Mutating a minibinder against ribosome-binding factor A

Target, ribosome-binding factor A from Pseudobdellovibrionaceae: MKNMNDGRRVARVEREVQSVISTFIIQRLQRELPGLITVTRVQIPADLRQARVFVSLLQINPEELQKETEAKVLKNAVGILQHWAPDIQDEIGSKLDMKYLPKLTFFADESTEKILKIERIISGFSKDPKKTEDSE

Starting binder, 66 residues: HRSREERERRELRQLQAALAAFQARLARLAEDPGFGPDERRRLTENFEFIRRLIAERIRELEEELQ

A model of the two together, with the target as the first chain:
């Protein structure tokens, strides 16, 4: 009985935590990050004490592309997010009514990077149709 | 302060470019036959959510820079 309720509760908590973290990253951390970082998945054990947060680099700032590889940029972004983990945890506490605030650990999501890489390669050959239109 | 305004204007331009790229990604995702229906739905929902967050931040910066 409790196991079925725990599964629904965990899934709801995962979705809510992902929303809060995504909002914090996009709306409050853009100046700290080397590009547009998105949360792709949050995994929370049944005890709700930890949260594994997977992130992907959706768009890299152009100046970073000339200096470092995408993999290194994403790794640096994960480190920046981990530094901000206490502040993000506090935001979770202020936005969600949770009995325990999960401890956040950030990881690179390499499974989604293939989608981003394919899009960039296509855009790179044509100089990204959006970039061409913006730079006119 | 002037340096703060410069950083905000740079952020605004970066977000506007990202918003345009999101629209292209959504269009390609909808037309790409390589994605299964569950994967397409999950990616579409996540991209739509992120697009709304970007648009909201753009509006906030525009109000601050007036």
């Amino acid at each position: 009985m409790k196991n079925m309720n725990d599964g629904r509760r965990v899934a709801r908590v995962e979705r809510e935590v992902q929303s809060v973290i995504s909002t914090f990253i996009i709306q409050r951390l853009q100046r700290e990050l080397p590009g547009l970082i998105t949360v792709t998945r949050v995994q929370i054990p049944a005890d709700l004490r930890q949260a594994r947060v997977f992130v992907s680099l959706l768009q890299i700032n152009p100046e970073e592309l000339q200096k470092e590889t995408e993999a290194k940029v994403l790794k640096n972004a994960v480190g920046i997010l981990q530094h901000w983990a206490p502040d993000i945890q506090d935001e979770i506490g202020s936005k969600l009514d949770m009995k325990y605030l999960p401890k956040l650990t950030f990881f690179a999501d390499e499974s989604t990077e293939k989608i981003l890489k394919i899009e960039r390669i296509i855009s790179g050959f044509s100089k990204d149709p959006k970039k061409t239109e913006d730079s006119e | 302060h002037r340096s703060r305004e410069e950083r905000e204007r740079r952020e605004l331009r970066q977000l506007q470019a990202a918003l345009a790229a999101f629209q292209a990604r959504l269009a390609r995702l909808a037309e790409d036959p390589g994605f299964g229906p569950d994967e397409r739905r999950r990616l579409t929902e996540n991209f739509e959510f992120i697009r709304r967050l970007i648009a909201e931040r753009i509006r906030e910066l525009e109000e601050e820079l007036q």

The site on the target includes a helical face from Gln18 to Arg31, neighbouring strands carrying Leu36, Thr38, Thr40 and Leu58, and another helix bearing Ile115. The binder approaches with two helices joined by a loop. All structures and binding effects described here are computed predictions, not measurements.

Mutations are always in the binder, and the residues they contact are the target's. Each mutant is compared with the parent sequence, meaning the best design so far.

1. Phe49, in the binder's second helix, packs against target Ser19. Is F49Y a good or bad idea for binding? Prediction: a bad idea, as binding drops sharply. The model cannot place the mutant reliably. Tyrosine adds only a hydroxyl, so this spot may lack room for it or a partner to bond with it.

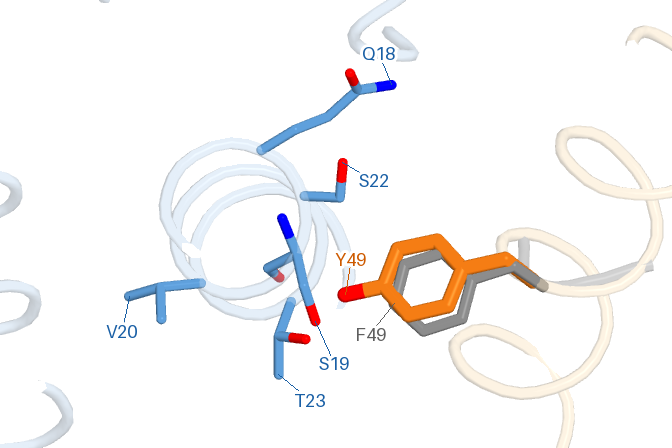
F49Y laid onto the parent's pose near target Ser19 and Ser22, with the old side chain gray, the new one orange and target residues blue. Only one of the repeated predictions is pictured each time, with dashes for its possible hydrogen bonds; a bond that most other predictions lack is treated as absent in the text.

2. In the first helix, Ala20 has no steady contact, while Arg25 packs against target Leu58 and hydrogen-bonds to its backbone. Is the A20K/R25H mutant the better binder? Prediction: no, it is worse. Its placement is uncertain. Histidine probably lacks arginine's reach, though A20K could also contribute.

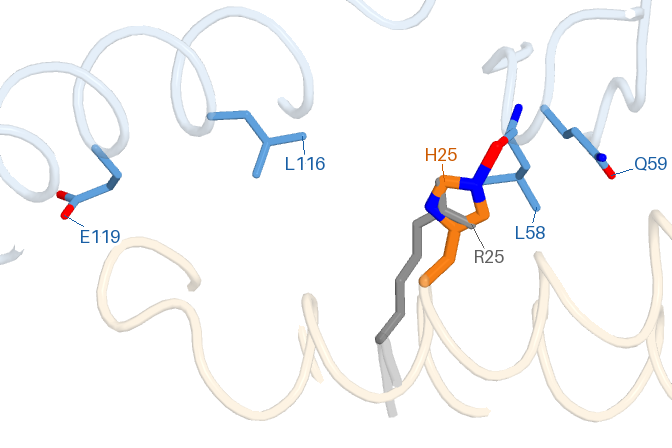
R25H with target Leu58, Gln59, Leu116 and Glu119.

3. Phe35, in the loop, has no regular partner, and Leu53, in the second helix, rests on target Ser22, Thr23 and Ile26. Does F35V/L53N bind more strongly than the parent sequence? Prediction: no, more weakly. No dependable pose emerges. A polar amide seems a poor substitute for leucine against Ile26, but the two mutations are not separated.

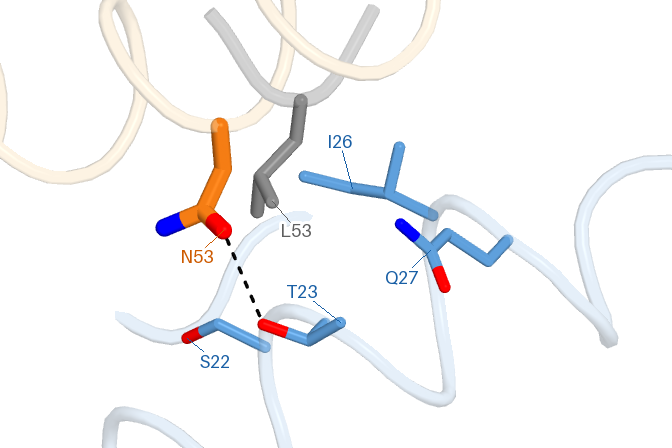
L53N with target Ser22, Thr23, Ile26 and Gln27.

4. Glu11, in the first helix, lies against target Gln30. What does E11Q do to affinity? Prediction: it lowers it. The binding geometry becomes uncertain. Glutamine keeps the size but loses the charge, which suggests that an acid is useful near target Arg31.

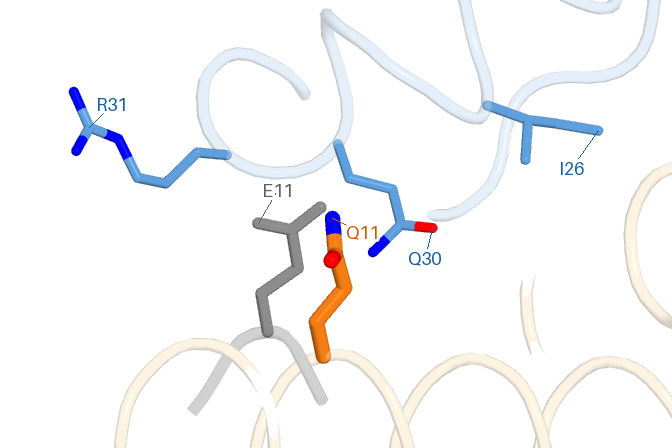
E11Q with target Ile26, Gln30 and Arg31.

5. Arg28, in the first helix, makes no lasting contact, and Phe49 sits on target Ser19. Is R28H/F49E a good or bad idea? Prediction: a bad idea, since binding falls. The complex is not modelled with confidence. Together with F49Y, this hints that position 49 dislikes polar groups, although R28H may share the cost.

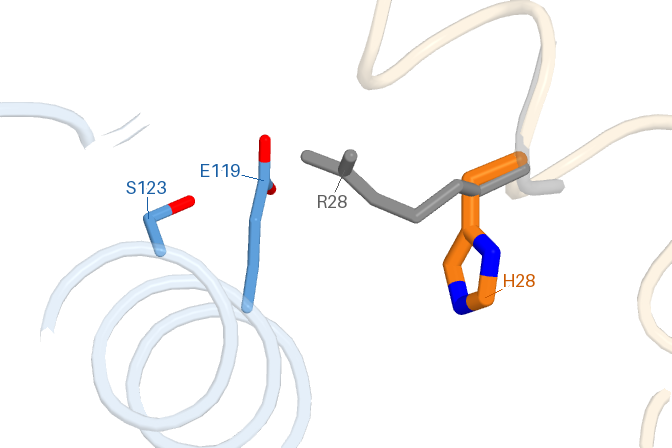
R28H laid onto the parent's pose near target Glu119 and Ser123.

6. Arg25 holds target Leu58 through packing and a backbone hydrogen bond, while Arg28 has no fixed partner. Is the R25K/R28E mutant the better binder? Prediction: no, it is worse. There is no trustworthy pose to inspect. Lysine keeps the charge but not arginine's flat hydrogen-bonding group, and Glu28 might repel target Glu119. Either could matter.

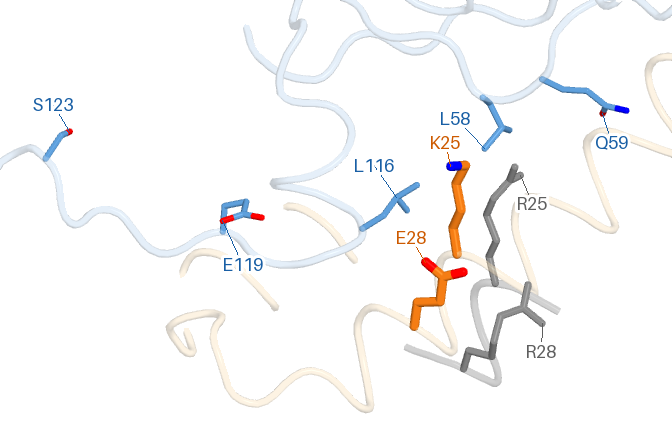
R25K and R28E with target Leu58, Leu116 and Glu119.

7. Leu43, in the second helix, packs against target Ile115. Is L43M stronger than the parent sequence? Prediction: no, it is about equivalent. Met43 keeps that contact, and the pose shifts, letting binder Asn46 hydrogen-bond to target Gln18 and the Val39 backbone. One flexible hydrophobic side chain apparently stands in for another, and the added bonds bring no net gain. Leu43 stays.

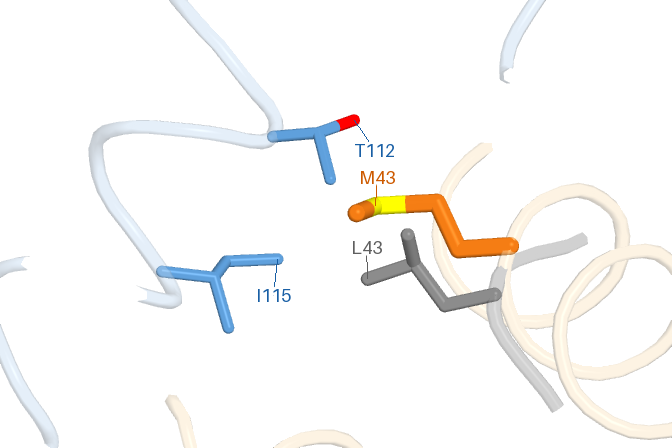
L43M with target Thr112 and Ile115.

8. Leu53 covers target Ser22, Thr23 and Ile26. What does L53A do to affinity? Prediction: it lowers it greatly. The mutant has no well-defined pose. A methyl group probably leaves most of this patch uncovered, and here no second mutation clouds the result.

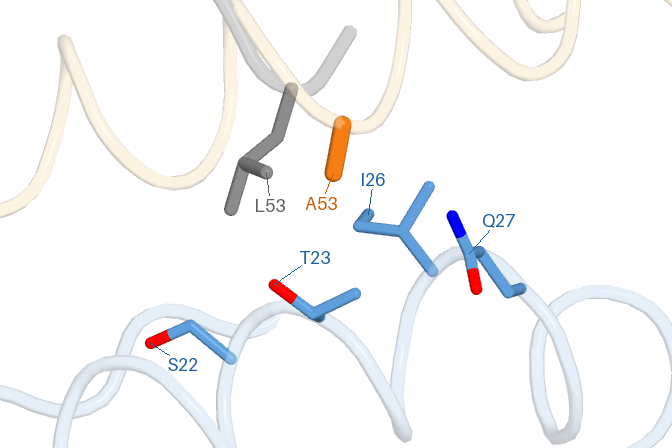
L53A with target Ser22, Thr23, Ile26 and Gln27.

9. Glu11 rests against target Gln30. Is E11D a good or bad idea? Prediction: a bad idea, as binding drops. Yet Asp11 forms a salt bridge with target Arg31, and in a shifted pose binder Gln14 hydrogen-bonds to Gln30 while binder Leu15 packs on it. These contacts do not explain the loss. Taken with E11Q, it suggests that both glutamate's length and its charge matter.

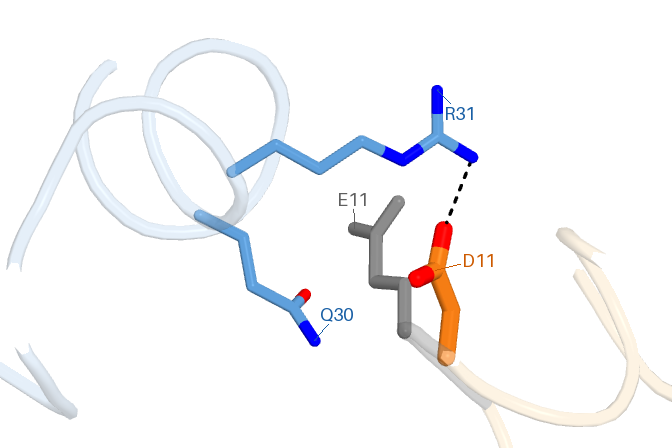
E11D with target Gln30 and Arg31.

10. Arg7, in the first helix, grazes target Arg31. In the second, Glu45 has no steady partner, Phe49 packs on target Ser19, and Ile50 on Ile26 and Thr38. Is the R7A/E45R/F49L/I50T mutant the better binder? Prediction: yes, it is better, and it becomes the parent sequence. Ala7 still brushes Arg31, Arg45 remains free, Leu49 keeps the Ser19 contact, and Thr50 hydrogen-bonds to Thr38. Binder Asn46 gains bonds to target Gln18 and the Thr40 backbone, while binder Arg42 comes close to the like-charged target Arg41. Smaller side chains may seat the helix better, and R7A may ease repulsion, but no mutation can be credited alone.

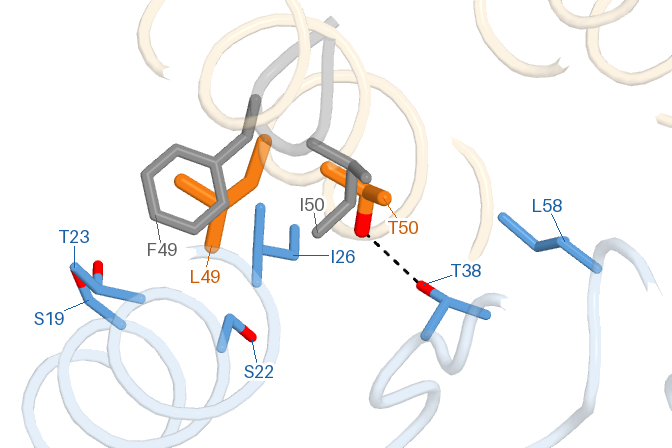
I50T and F49L with target Ser19, Ser22, Ile26 and Thr38.

11. Arg4, early in the first helix, has no stable contact, and Ile54, in the second, packs on target Leu36. Is R4E/I54V stronger than the parent sequence? Prediction: yes, stronger, so both mutations are carried forward. Glu4 forms a salt bridge with target Arg31, and Val54 touches Ile26 as well as Leu36. Charge pairing, a snugger hydrophobic fit or both could be responsible.

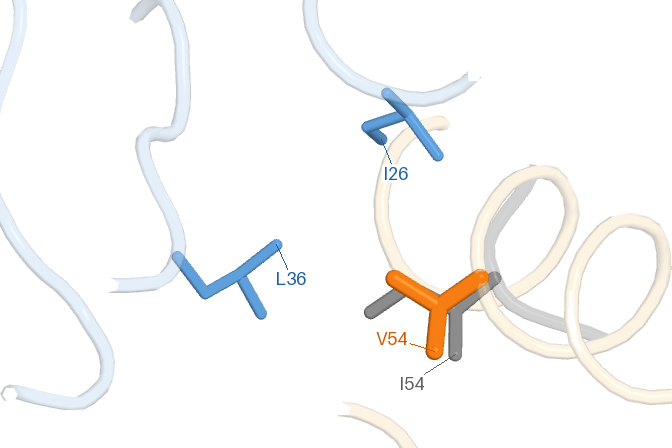
I54V with target Ile26 and Leu36.

12. Glu4 pairs with target Arg31. Arg25 bonds to the Leu58 backbone and packs on Leu58 and Glu119, and Phe35 now touches Ile115. Arg42, in the second helix, bonds to the target's Thr40 backbone and lies against its Arg41. What does E4L/R25M/F35W/R42I do to affinity? Prediction: it lowers it sharply. Met25 and Trp35 still pack on Leu58 and Ile115, respectively, but Leu4 only skims Arg31, Ile42 only skims Thr40, and binder Leu49 leaves Ser19. Losing a salt bridge and both backbone hydrogen bonds is a plausible cause, since hydrophobic side chains cannot replace them.

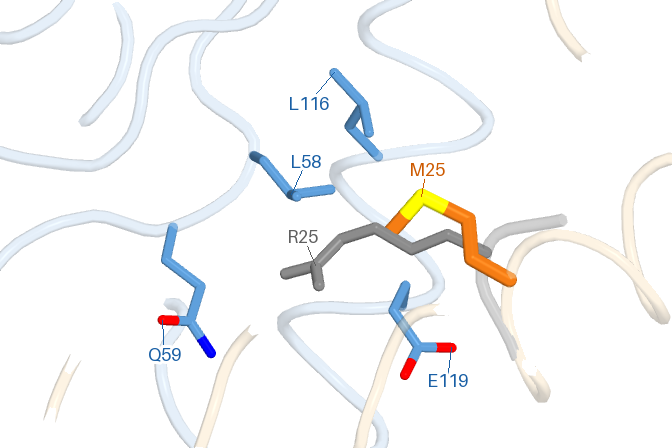
R25M with target Leu58, Leu116 and Glu119.

13. Ala7 packs on target Arg31, Arg42 meets target Thr40 and Arg41, and Leu53 covers Ser22, Thr23 and Ile26. Arg57, in the second helix, rests on target Gln27 near the like charge of Arg31. Is A7G/R42F/L53G/R57N a good or bad idea? Prediction: a bad idea, with a steep drop in binding. No reliable complex results. Given L53A, stripping position 53 may suffice to explain this, and glycines also tend to destabilize helices.

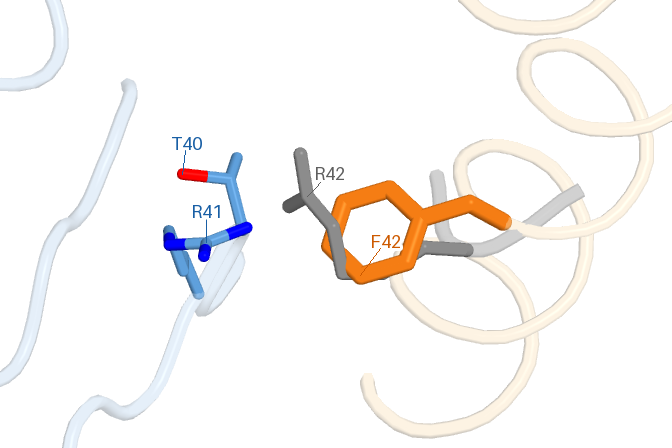
R42F laid onto the parent's pose near target Thr40 and Arg41.

14. Leu43 now packs on target Thr40, and Leu53 on Ser22, Thr23 and Ile26. Is the L43W/L53P mutant the better binder? Prediction: no, it is far worse. Trp43 touches Thr112 instead. Pro53 packs on Thr23, Ile26 and Gln27, with a backbone hydrogen bond to Gln27. Binder Arg45 and Leu49 pick up target Gln18, while binder Phe47 loses Thr38. Proline probably distorts the helix, and the bulky tryptophan may help displace it.

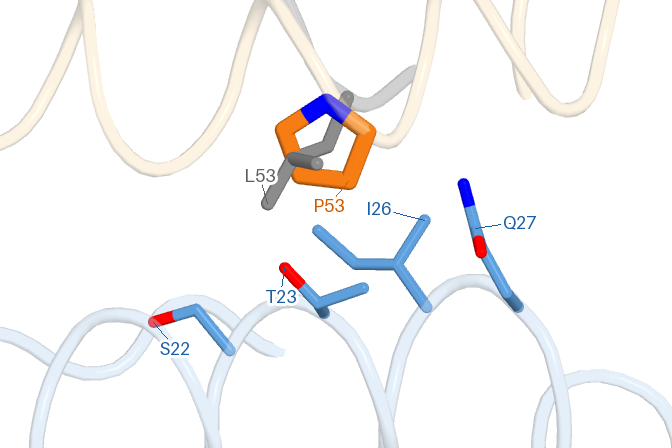
L53P with target Ser22, Thr23, Ile26 and Gln27.

15. Ala18, in the first helix, lightly touches target Leu36 and Gln59, while Leu53 occupies its patch on Ser22, Thr23 and Ile26. Is A18T/L53F stronger than the parent sequence? Prediction: no, much weaker. The model finds no convincing placement. Phenylalanine is hydrophobic but may be the wrong shape for leucine's spot, and threonine could add crowding of its own.

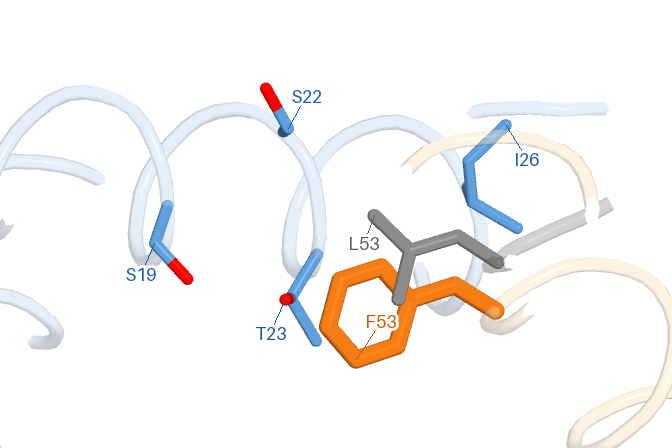
L53F with target Ser19, Ser22, Thr23 and Ile26.

16. Ala7 touches target Arg31, and Phe22, in the first helix, packs on Leu58. Val54 meets Ile26 and Leu36, and Arg57 lies on Gln27. What does A7L/F22L/V54N/R57Y do to affinity? Prediction: it lowers it. Leu7 and Leu22 keep their partners, and Tyr57 packs on Ile26 and Gln27, but Asn54 makes only glancing contact with Ile26 and Leu36. Binder Arg25 gains a salt bridge to target Glu113, and binder Arg28 packs on Leu116 and bonds to its backbone. Weaker hydrophobic packing at position 54 may outweigh these gains, though it is not tested alone.

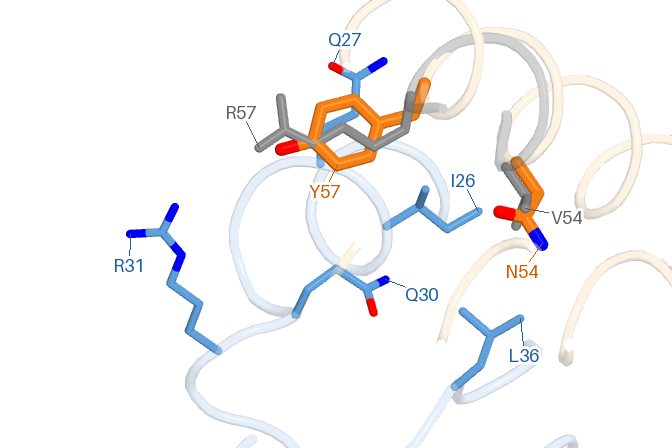
R57Y and V54N with target Ile26, Gln27, Arg31 and Leu36.

17. Asn46, in the second helix, hydrogen-bonds to target Gln18 and the Thr40 backbone. Is N46S a good or bad idea? Prediction: a good idea, as affinity rises, and the mutant becomes the parent sequence. Ser46 keeps both bonds and also packs on Thr40. Binder Gln14 and Ala18 now reach target Ile60, while binder Thr50 gains packing on Leu36 and loses its hydrogen bond to Thr38. The shorter side chain probably lets the surfaces settle closer while doing the same polar job.

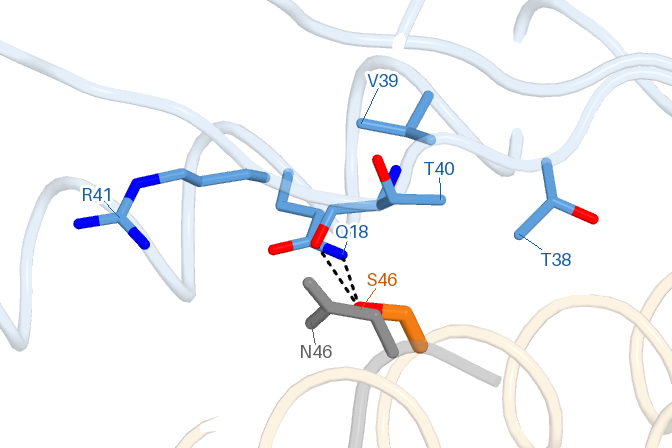
N46S with target Gln18, Thr38, Val39 and Thr40.

18. Glu4 forms a salt bridge with target Arg31, and Phe35 packs on Ile115. In the second helix, Arg45 and Glu56 just brush target Arg15 and Gln27, respectively. Is the E4K/F35L/R45K/E56S mutant the better binder? Prediction: no, it is comparable, and the parent sequence is kept. Lys4, Lys45 and Ser56 have no steady contacts. Leu35 still packs on Ile115, joined by binder Asp32. The Glu4 salt bridge thus seems dispensable, unless the other changes compensate for its loss.

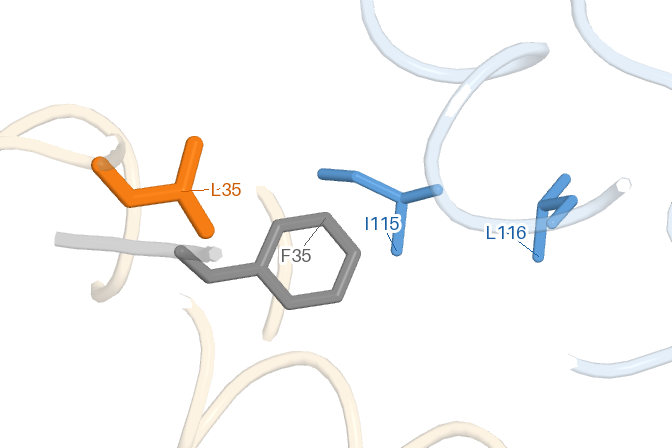
F35L with target Ile115 and Leu116.

The best design is mutant 17, which carries R4E, R7A, E45R, N46S, F49L, I50T and I54V. It is predicted to bind far better than the starting binder, with a confidently modelled interface.

Final binder: HRSEEEAERRELRQLQAALAAFQARLARLAEDPGFGPDERRRLTRSFELTRRLVAERIRELEEELQ

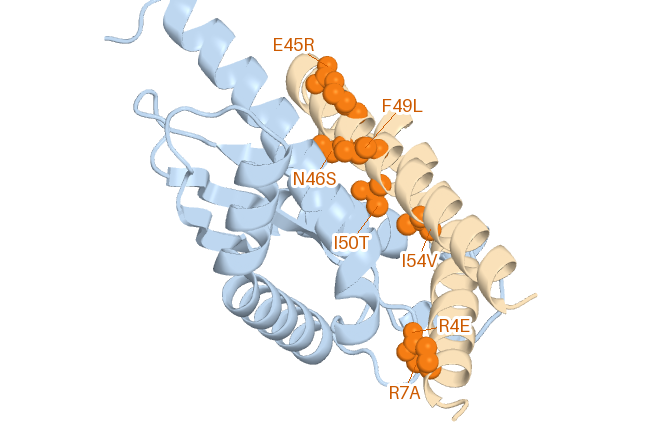
The final complex, with the target pale blue, the binder pale orange and side chains that differ from the start as orange spheres.

What does this target want from a binder? The predictions favor medium-sized, nonpolar side chains along the second helix: Leu53 on target Ser22, Thr23 and Ile26, Leu49 on Ser19 and Ser22, and Val54 on Ile26 and Leu36. Every mutant that replaces Leu53 fares worse. Facing the target's strands, they favor a small hydrogen-bonding residue at 46, where serine is the one gain isolated by a single mutation, with binder Phe47 and Thr50 packing on Thr38 and binder Phe22 on Leu36 and Leu58.

Around this core, the favored design has glutamate at 11, beside target Gln30 and Arg31, and arginines at 25, 28 and 42. All three arginines bond to the target's backbone, and the first two also pair with its Glu113 and Glu119, although each is only ever mutated alongside other residues. Positions 4, 35, 43, 45 and 56 appear to allow some variation.

The predictions argue against shrinking, enlarging or adding polarity to Leu53, putting polar groups at 49 and perhaps 54, shortening or neutralizing Glu11, and placing proline or glycine within the contact helices. Added contacts alone do not guarantee better predicted binding.